Substitutions in a minibinder against YfbV

The target is the UPF0208 membrane protein YfbV from Idiomarinaceae.

Target sequence: MSRSFFAVLRDGKRYADKWPHHSVVAAMAESRIIPITRKAISWTPGIAVLNAALTWQFMPQEQLAPGLMLSLIMLSLPLQGLYWLGWRSRQPLKPMLRNWYKELRDKLRKQGVECQPQGEKGPEYMDLAIILRKALETLPPEEH

Starting binder sequence: SVLENVIKSIIIVKELYRRASPKEYHKVYIVTFILHWKNMDAFLNEVGDVMDDEFEYYLKKKRGEHPPPLSPYRQEFLEFLRLL

All structures and outcomes here are computed predictions, untested by experiment.

1. In binder helix 2, G48 lies near target A29, W84 and R88, D49 grazes target K94, and R63 touches target M96 and forms a salt bridge with E103. What do G48Y, D49V and R63K do together? Result: Predicted affinity falls sharply, and no reliable binding pose emerges. Tyrosine may not fit where glycine sat, though its effect is not isolated.

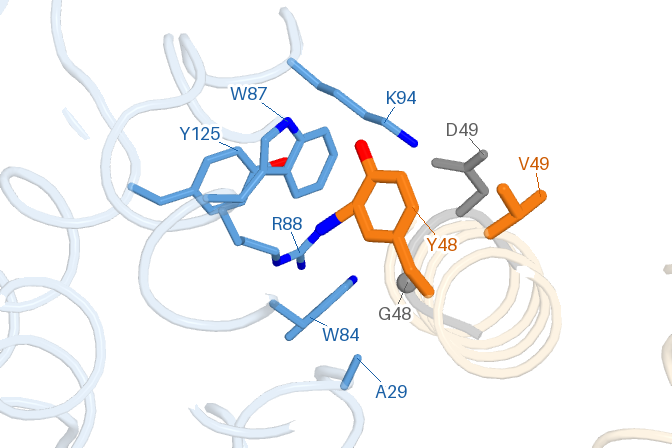
G48Y and D49V near target W84, R88 and K94, with old side chains gray, new ones orange and target residues blue. Only one of the repeated predictions is pictured each time, with dashes for its possible hydrogen bonds; the text follows the consensus of the predictions, so the two can differ.

2. Also in helix 2, H36 contacts target I73 and hydrogen-bonds to S76, while M40 rests against target Q80. The binder's terminal L84 grazes target R32. How do H36M, M40Y and L84D fare? Result: They are expected to hurt badly, leaving the binder's placement uncertain. Losing histidine's hydrogen bond or crowding position 40 could be responsible.

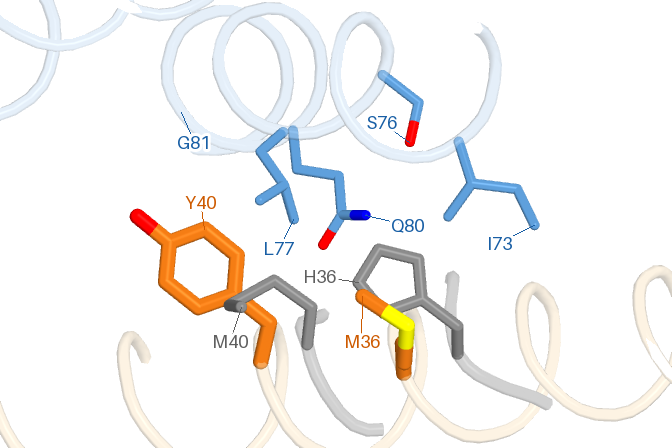
H36M and M40Y near target I73, S76 and Q80.

3. Binder W37, in helix 2, touches target F5 and Q80, with a backbone hydrogen bond to the latter. What does W37Y do alone? Result: Predicted affinity drops steeply, with no dependable pose. Tyrosine apparently cannot stand in for tryptophan here, perhaps because its hydroxyl is poorly accommodated.

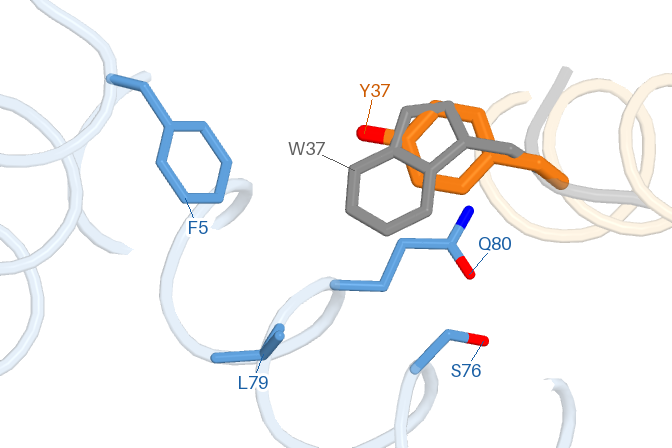
W37Y near target F5, L79 and Q80.

4. Binder M40 contacts target Q80, whereas R74, in binder helix 3, has no lasting target contact. What follows from M40S and R74K? Result: Predicted affinity rises, and both substitutions are carried forward. S40 still meets target Q80 and K74 remains unengaged, so these contacts do not explain the gain.

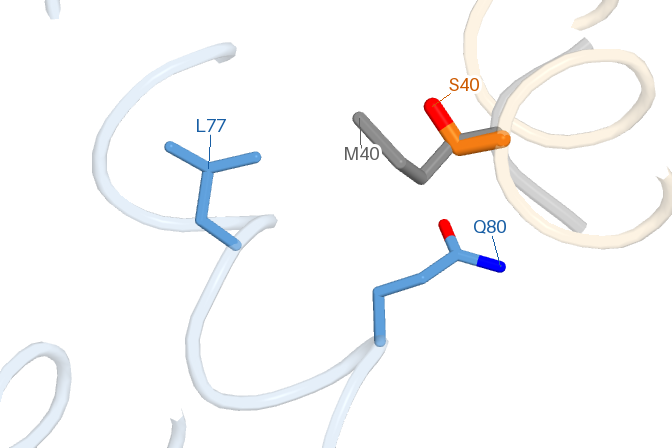
M40S near target L77 and Q80.

5. In the best design so far, W37 touches target F5, S76, L79, Q80 and Y83. Further along helix 2, D52 forms salt bridges with target R88 and K94 and hydrogen-bonds to Y125, while E56 meets target K94 and M96. What about W37Q, D52E and E56W? Result: This variant is expected to hurt greatly and cannot be placed reliably. Glutamine gives up nonpolar surface, and the longer glutamate may misalign the salt bridges.

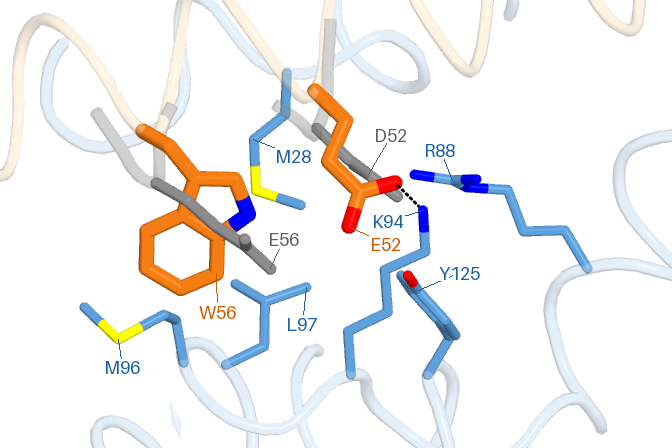
D52E and E56W near target R88, K94 and M96.

6. On binder helix 2, N45 hydrogen-bonds to target W84 and touches W87, D53 pairs with target K94, and E56 lies against target K94 and M96. Do N45S, D53H and E56D help or hurt? Result: Predicted affinity falls. The shorter S45 and D56 only graze target W84 and M96, respectively, and H53 loses the salt bridge. These losses probably outweigh a new contact between binder M51 and target R32.

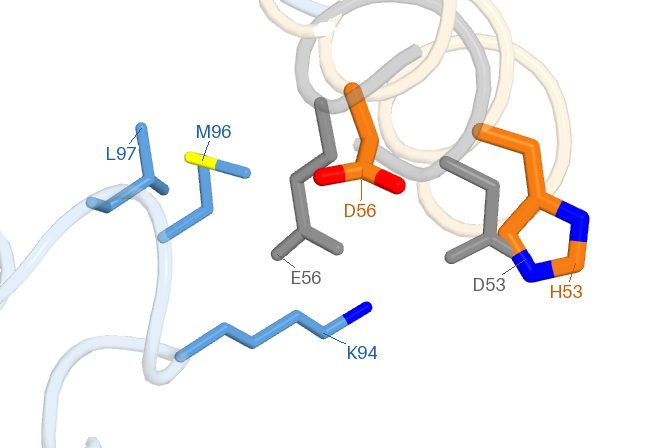
E56D and D53H near target K94, M96 and L97.

7. Along helix 2, F33 covers target M69, I73 and S76, G48 sits near target W84, and L59 touches target M96. What happens with F33G, G48K and L59E? Result: A large loss of affinity is predicted, without a trustworthy pose. Plausible causes include removing the aromatic ring, bringing lysine near positive target R88, and placing a charge against nonpolar target M96.

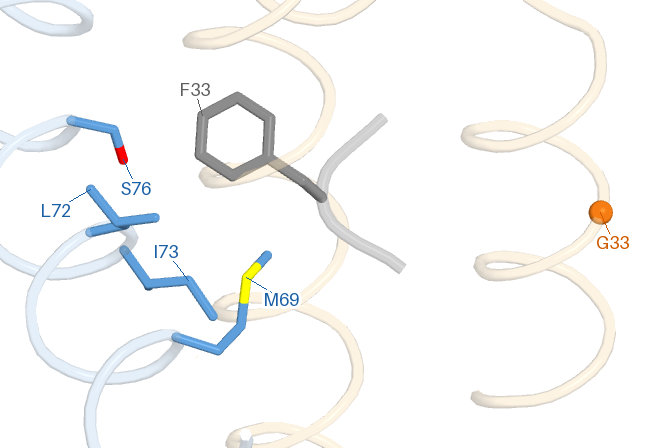
F33G overlaid on the earlier design's pose, near target M69, I73 and S76.

8. Binder L59, late in helix 2, leans on target M96. How does L59F alone compare? Result: It is expected to help and joins the best design so far. F59 keeps target M96 and also reaches W100, suggesting that the larger ring fills this hydrophobic patch better. Other contacts shift too: binder F55 gains target M96, while binder D49 loses a salt bridge to target K94.

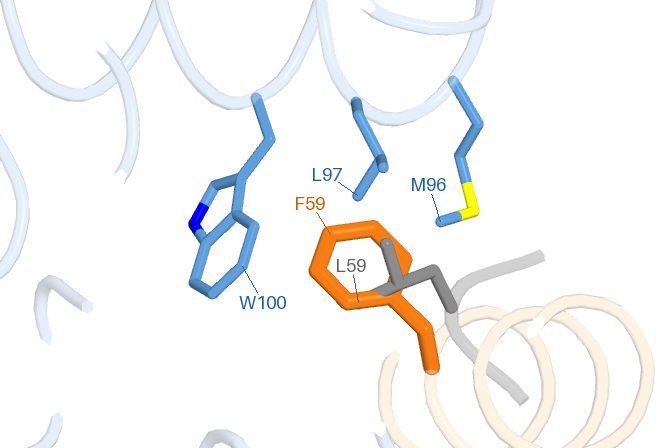
L59F near target M96, L97 and W100.

9. In helix 2, T32 touches target M69, L44 lies against target Q80 and W84, and E56 meets target M96. What is the effect of T32I, L44K and E56L? Result: Predicted affinity falls sharply. K44 hydrogen-bonds to target Q80 and L56 adds target L97, but I32 disengages and binder W37 loses its backbone hydrogen bond. Partly burying lysine's charge may cost more than the new contacts return.

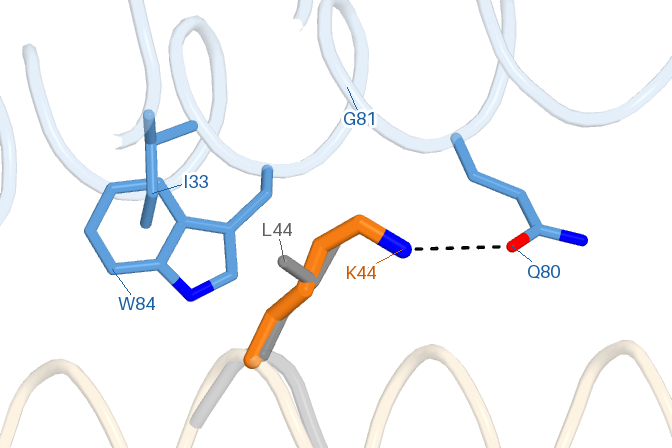
L44K near target I33, Q80 and W84.

10. Binder T32 contacts target M69, and D52 pairs with target R88 and K94. How does a variant with T32M and D52Y fare? Result: The pair is expected to hurt severely. M32 adds target I73, and Y52 lies against target K94, M96 and L97, but the salt bridges vanish, as does binder W37's backbone hydrogen bond. Extra packing seems a poor exchange for complementary charge.

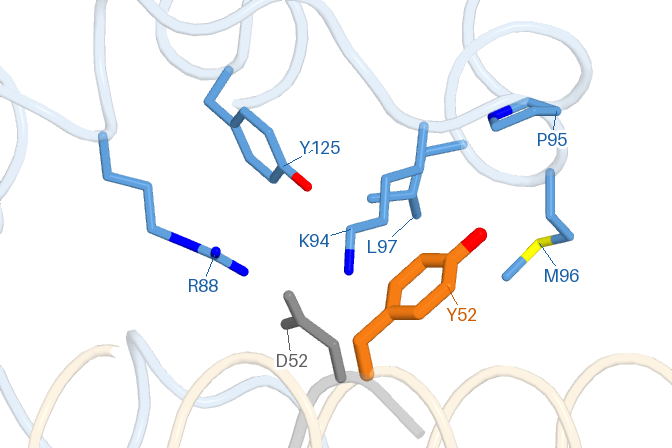
D52Y near target R88, K94, M96 and L97.

11. Binder F33 now touches target S76, F59 covers target M96 and W100, and R63 pairs with target E103. What do F33S, F59N and R63P do? Result: Predicted affinity plunges, and no convincing complex forms. Small polar side chains probably forfeit the aromatic packing, while proline removes the charge and may distort the helix end.

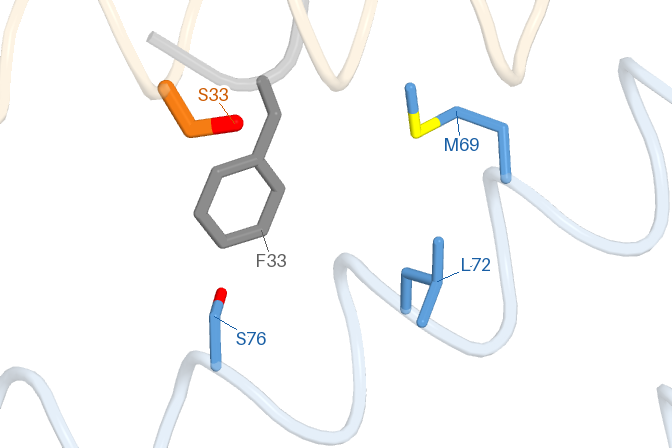
F33S overlaid on the earlier design's pose, near target M69, L72 and S76.

12. Binder W37 touches target F5, S76, L79, Q80 and Y83, S40 meets target Q80, and Y58, also in helix 2, has no stable target partner. What comes of W37L, S40M and Y58L? Result: Predicted affinity rises, making this the best design so far. L37 keeps only target Q80, including the backbone hydrogen bond, the restored M40 also meets it, and L58 grazes target A27. Binder Y29 gains target P66 and binder M51 gains target M28, so the helix may seat better overall, though no single substitution can be credited.

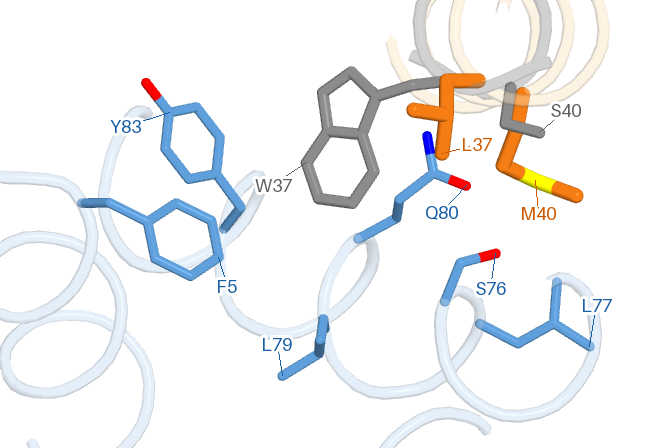
W37L and S40M near target F5, L79, Q80 and Y83.

13. Binder H36 and N45 hydrogen-bond to target S76 and W84, respectively, and V47 on the same helix touches target I33. How do H36Q, N45G and V47F compare? Result: They are expected to hurt. Q36 still touches target I73 and F47 adds target A29 and R32, but the original hydrogen bonds disappear. A new backbone hydrogen bond between binder L44 and target W84 apparently does not compensate.

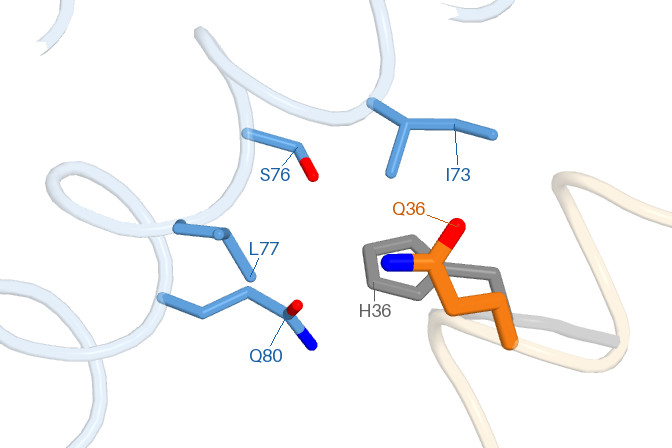
H36Q near target I73, S76 and Q80.

14. M51 in binder helix 2 nestles against target M28, A29 and R32, and L81 in helix 3 makes a backbone hydrogen bond with target R32. What follows from M51F and L81Y? Result: Predicted affinity falls. F51 loses target M28, Y81 trades its hydrogen bond for packing, and binder D52 approaches the like charge of target E30. Flexible methionine may follow this surface better than a rigid ring.

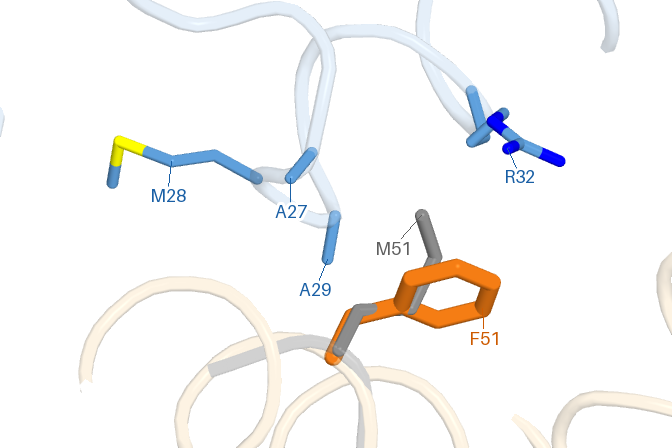
M51F near target M28, A29 and R32.

15. Across helix 2, Y29 touches target A65, P66 and M69, M51 meets target M28, A29 and R32, and F55 sits among target A27, M28, M96, L97 and W100. What about Y29S, M51D and F55Y? Result: Predicted affinity drops far, and the pose is unresolved. Each substitution shrinks a side chain or adds polarity against largely nonpolar surface, which likely undermines packing.

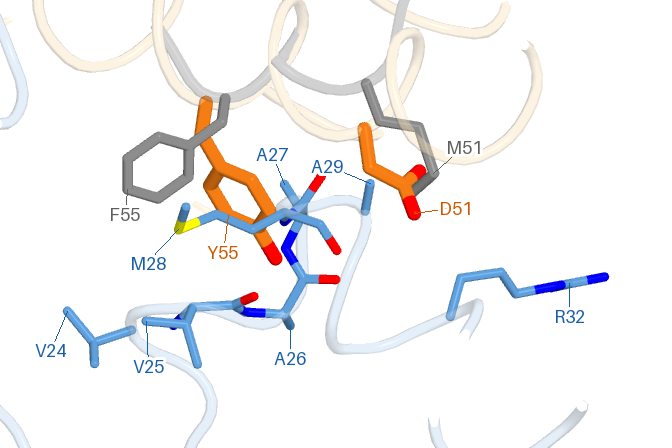
F55Y and M51D overlaid on the earlier design's pose, near target A27, M28, A29 and R32.

16. Binder F33 rests on target L72, I73 and S76, H36 hydrogen-bonds to target S76, and R63 pairs with target E103. Do F33G, H36Y and R63F help or hurt? Result: They are expected to hurt greatly, with no credible pose. Every variant lacking F33 fares similarly, suggesting that its ring matters, although other substitutions always accompany its loss.

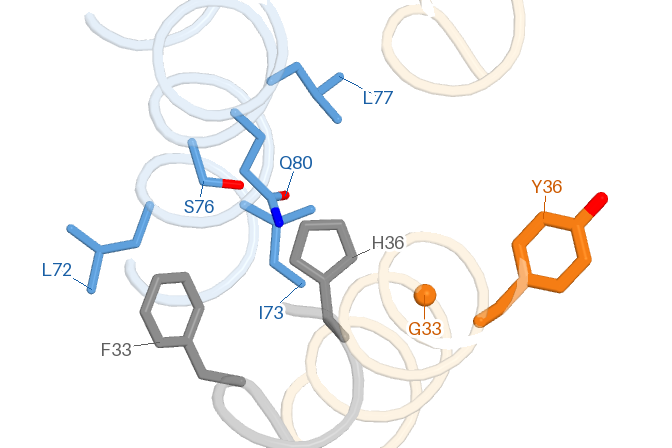
H36Y and F33G overlaid on the earlier design's pose, near target L72, I73 and S76.

17. Binder M40 lies against target Q80. What does M40T do alone? Result: Predicted affinity is essentially unchanged, and methionine stays. The smaller, polar threonine keeps the same contact, which suggests that a long hydrophobic side chain is unnecessary here.

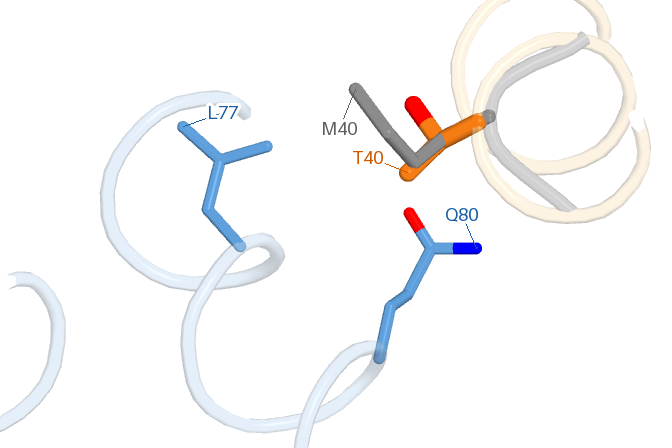
M40T near target L77 and Q80.

18. Binder F55 occupies the patch around target M28, L97 and W100, L58 grazes target A27, and L81 has its backbone hydrogen bond with target R32. How do F55Y, L58F and L81F fare? Result: Predicted affinity falls steeply. Y55 hydrogen-bonds to the backbone of target V24 but loses W100, F58 has no lasting contact, and F81 touches target R32 without the hydrogen bond. The added hydroxyl may pull the ring from its hydrophobic seat, though it is not tested alone.

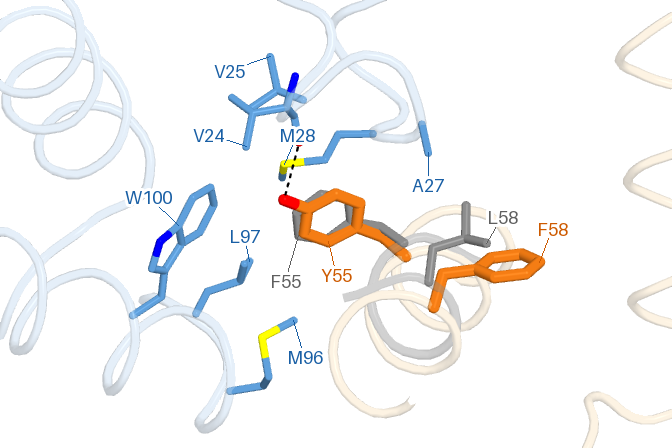
F55Y and L58F near target V24, A27, M28 and W100.

19. With binder M40 still against target Q80, what is the effect of M40L? Result: Little changes in predicted affinity, so the substitution is not kept. L40 touches target L77 as well as Q80, but extra packing here seems to count for little.

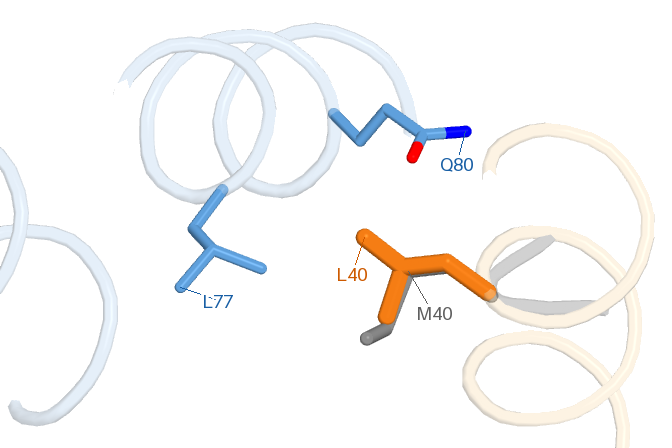
M40L near target L77 and Q80.

The best design overall is variant 12, whose predicted affinity is far above the start's and whose interface is modelled with confidence. It carries W37L, Y58L, L59F and R74K, with position 40 back at methionine.

Final binder sequence: SVLENVIKSIIIVKELYRRASPKEYHKVYIVTFILHLKNMDAFLNEVGDVMDDEFEYLFKKKRGEHPPPLSPYKQEFLEFLRLL

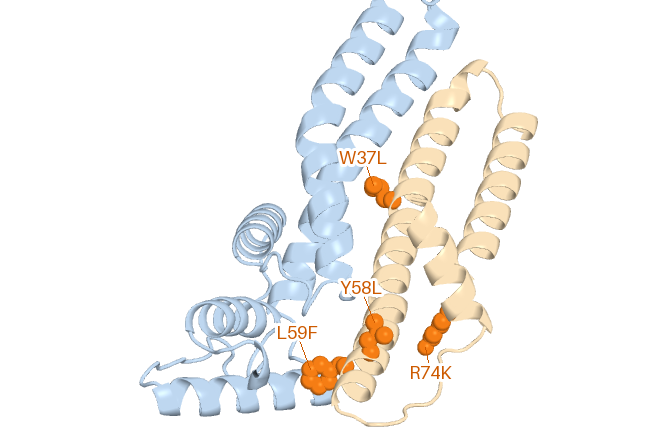
The final complex, with the target pale blue, the binder pale orange and side chains that differ from the start as orange spheres.

The predictions favor a binder whose helix 2 lays nonpolar side chains along the target. Aromatic Y29 and F33 cover the target helix from A65 to S76, L44 meets target Q80 and W84, and flexible M51 fits against target M28, A29 and R32. Binder F55 and F59 share the patch at target M96 and W100, with L59F the only gain traced to a single substitution. Polar contacts appear worth keeping too: binder H36 with target S76, N45 with target W84, negative D52 with target R88 and K94, and positive R63 with target E103, along with the backbone hydrogen bond between L81 and target R32.

Binder position 40 accepts methionine, serine, threonine or leucine, while position 37 accommodates tryptophan or leucine and disfavors tyrosine. The other cautions come from combined substitutions and are less certain: the predictions disfavor bulk at binder position 48, charge at 44, 51 or 59, a hydroxyl on the ring at 55, and losing the ring at 33 or the aspartate at 52.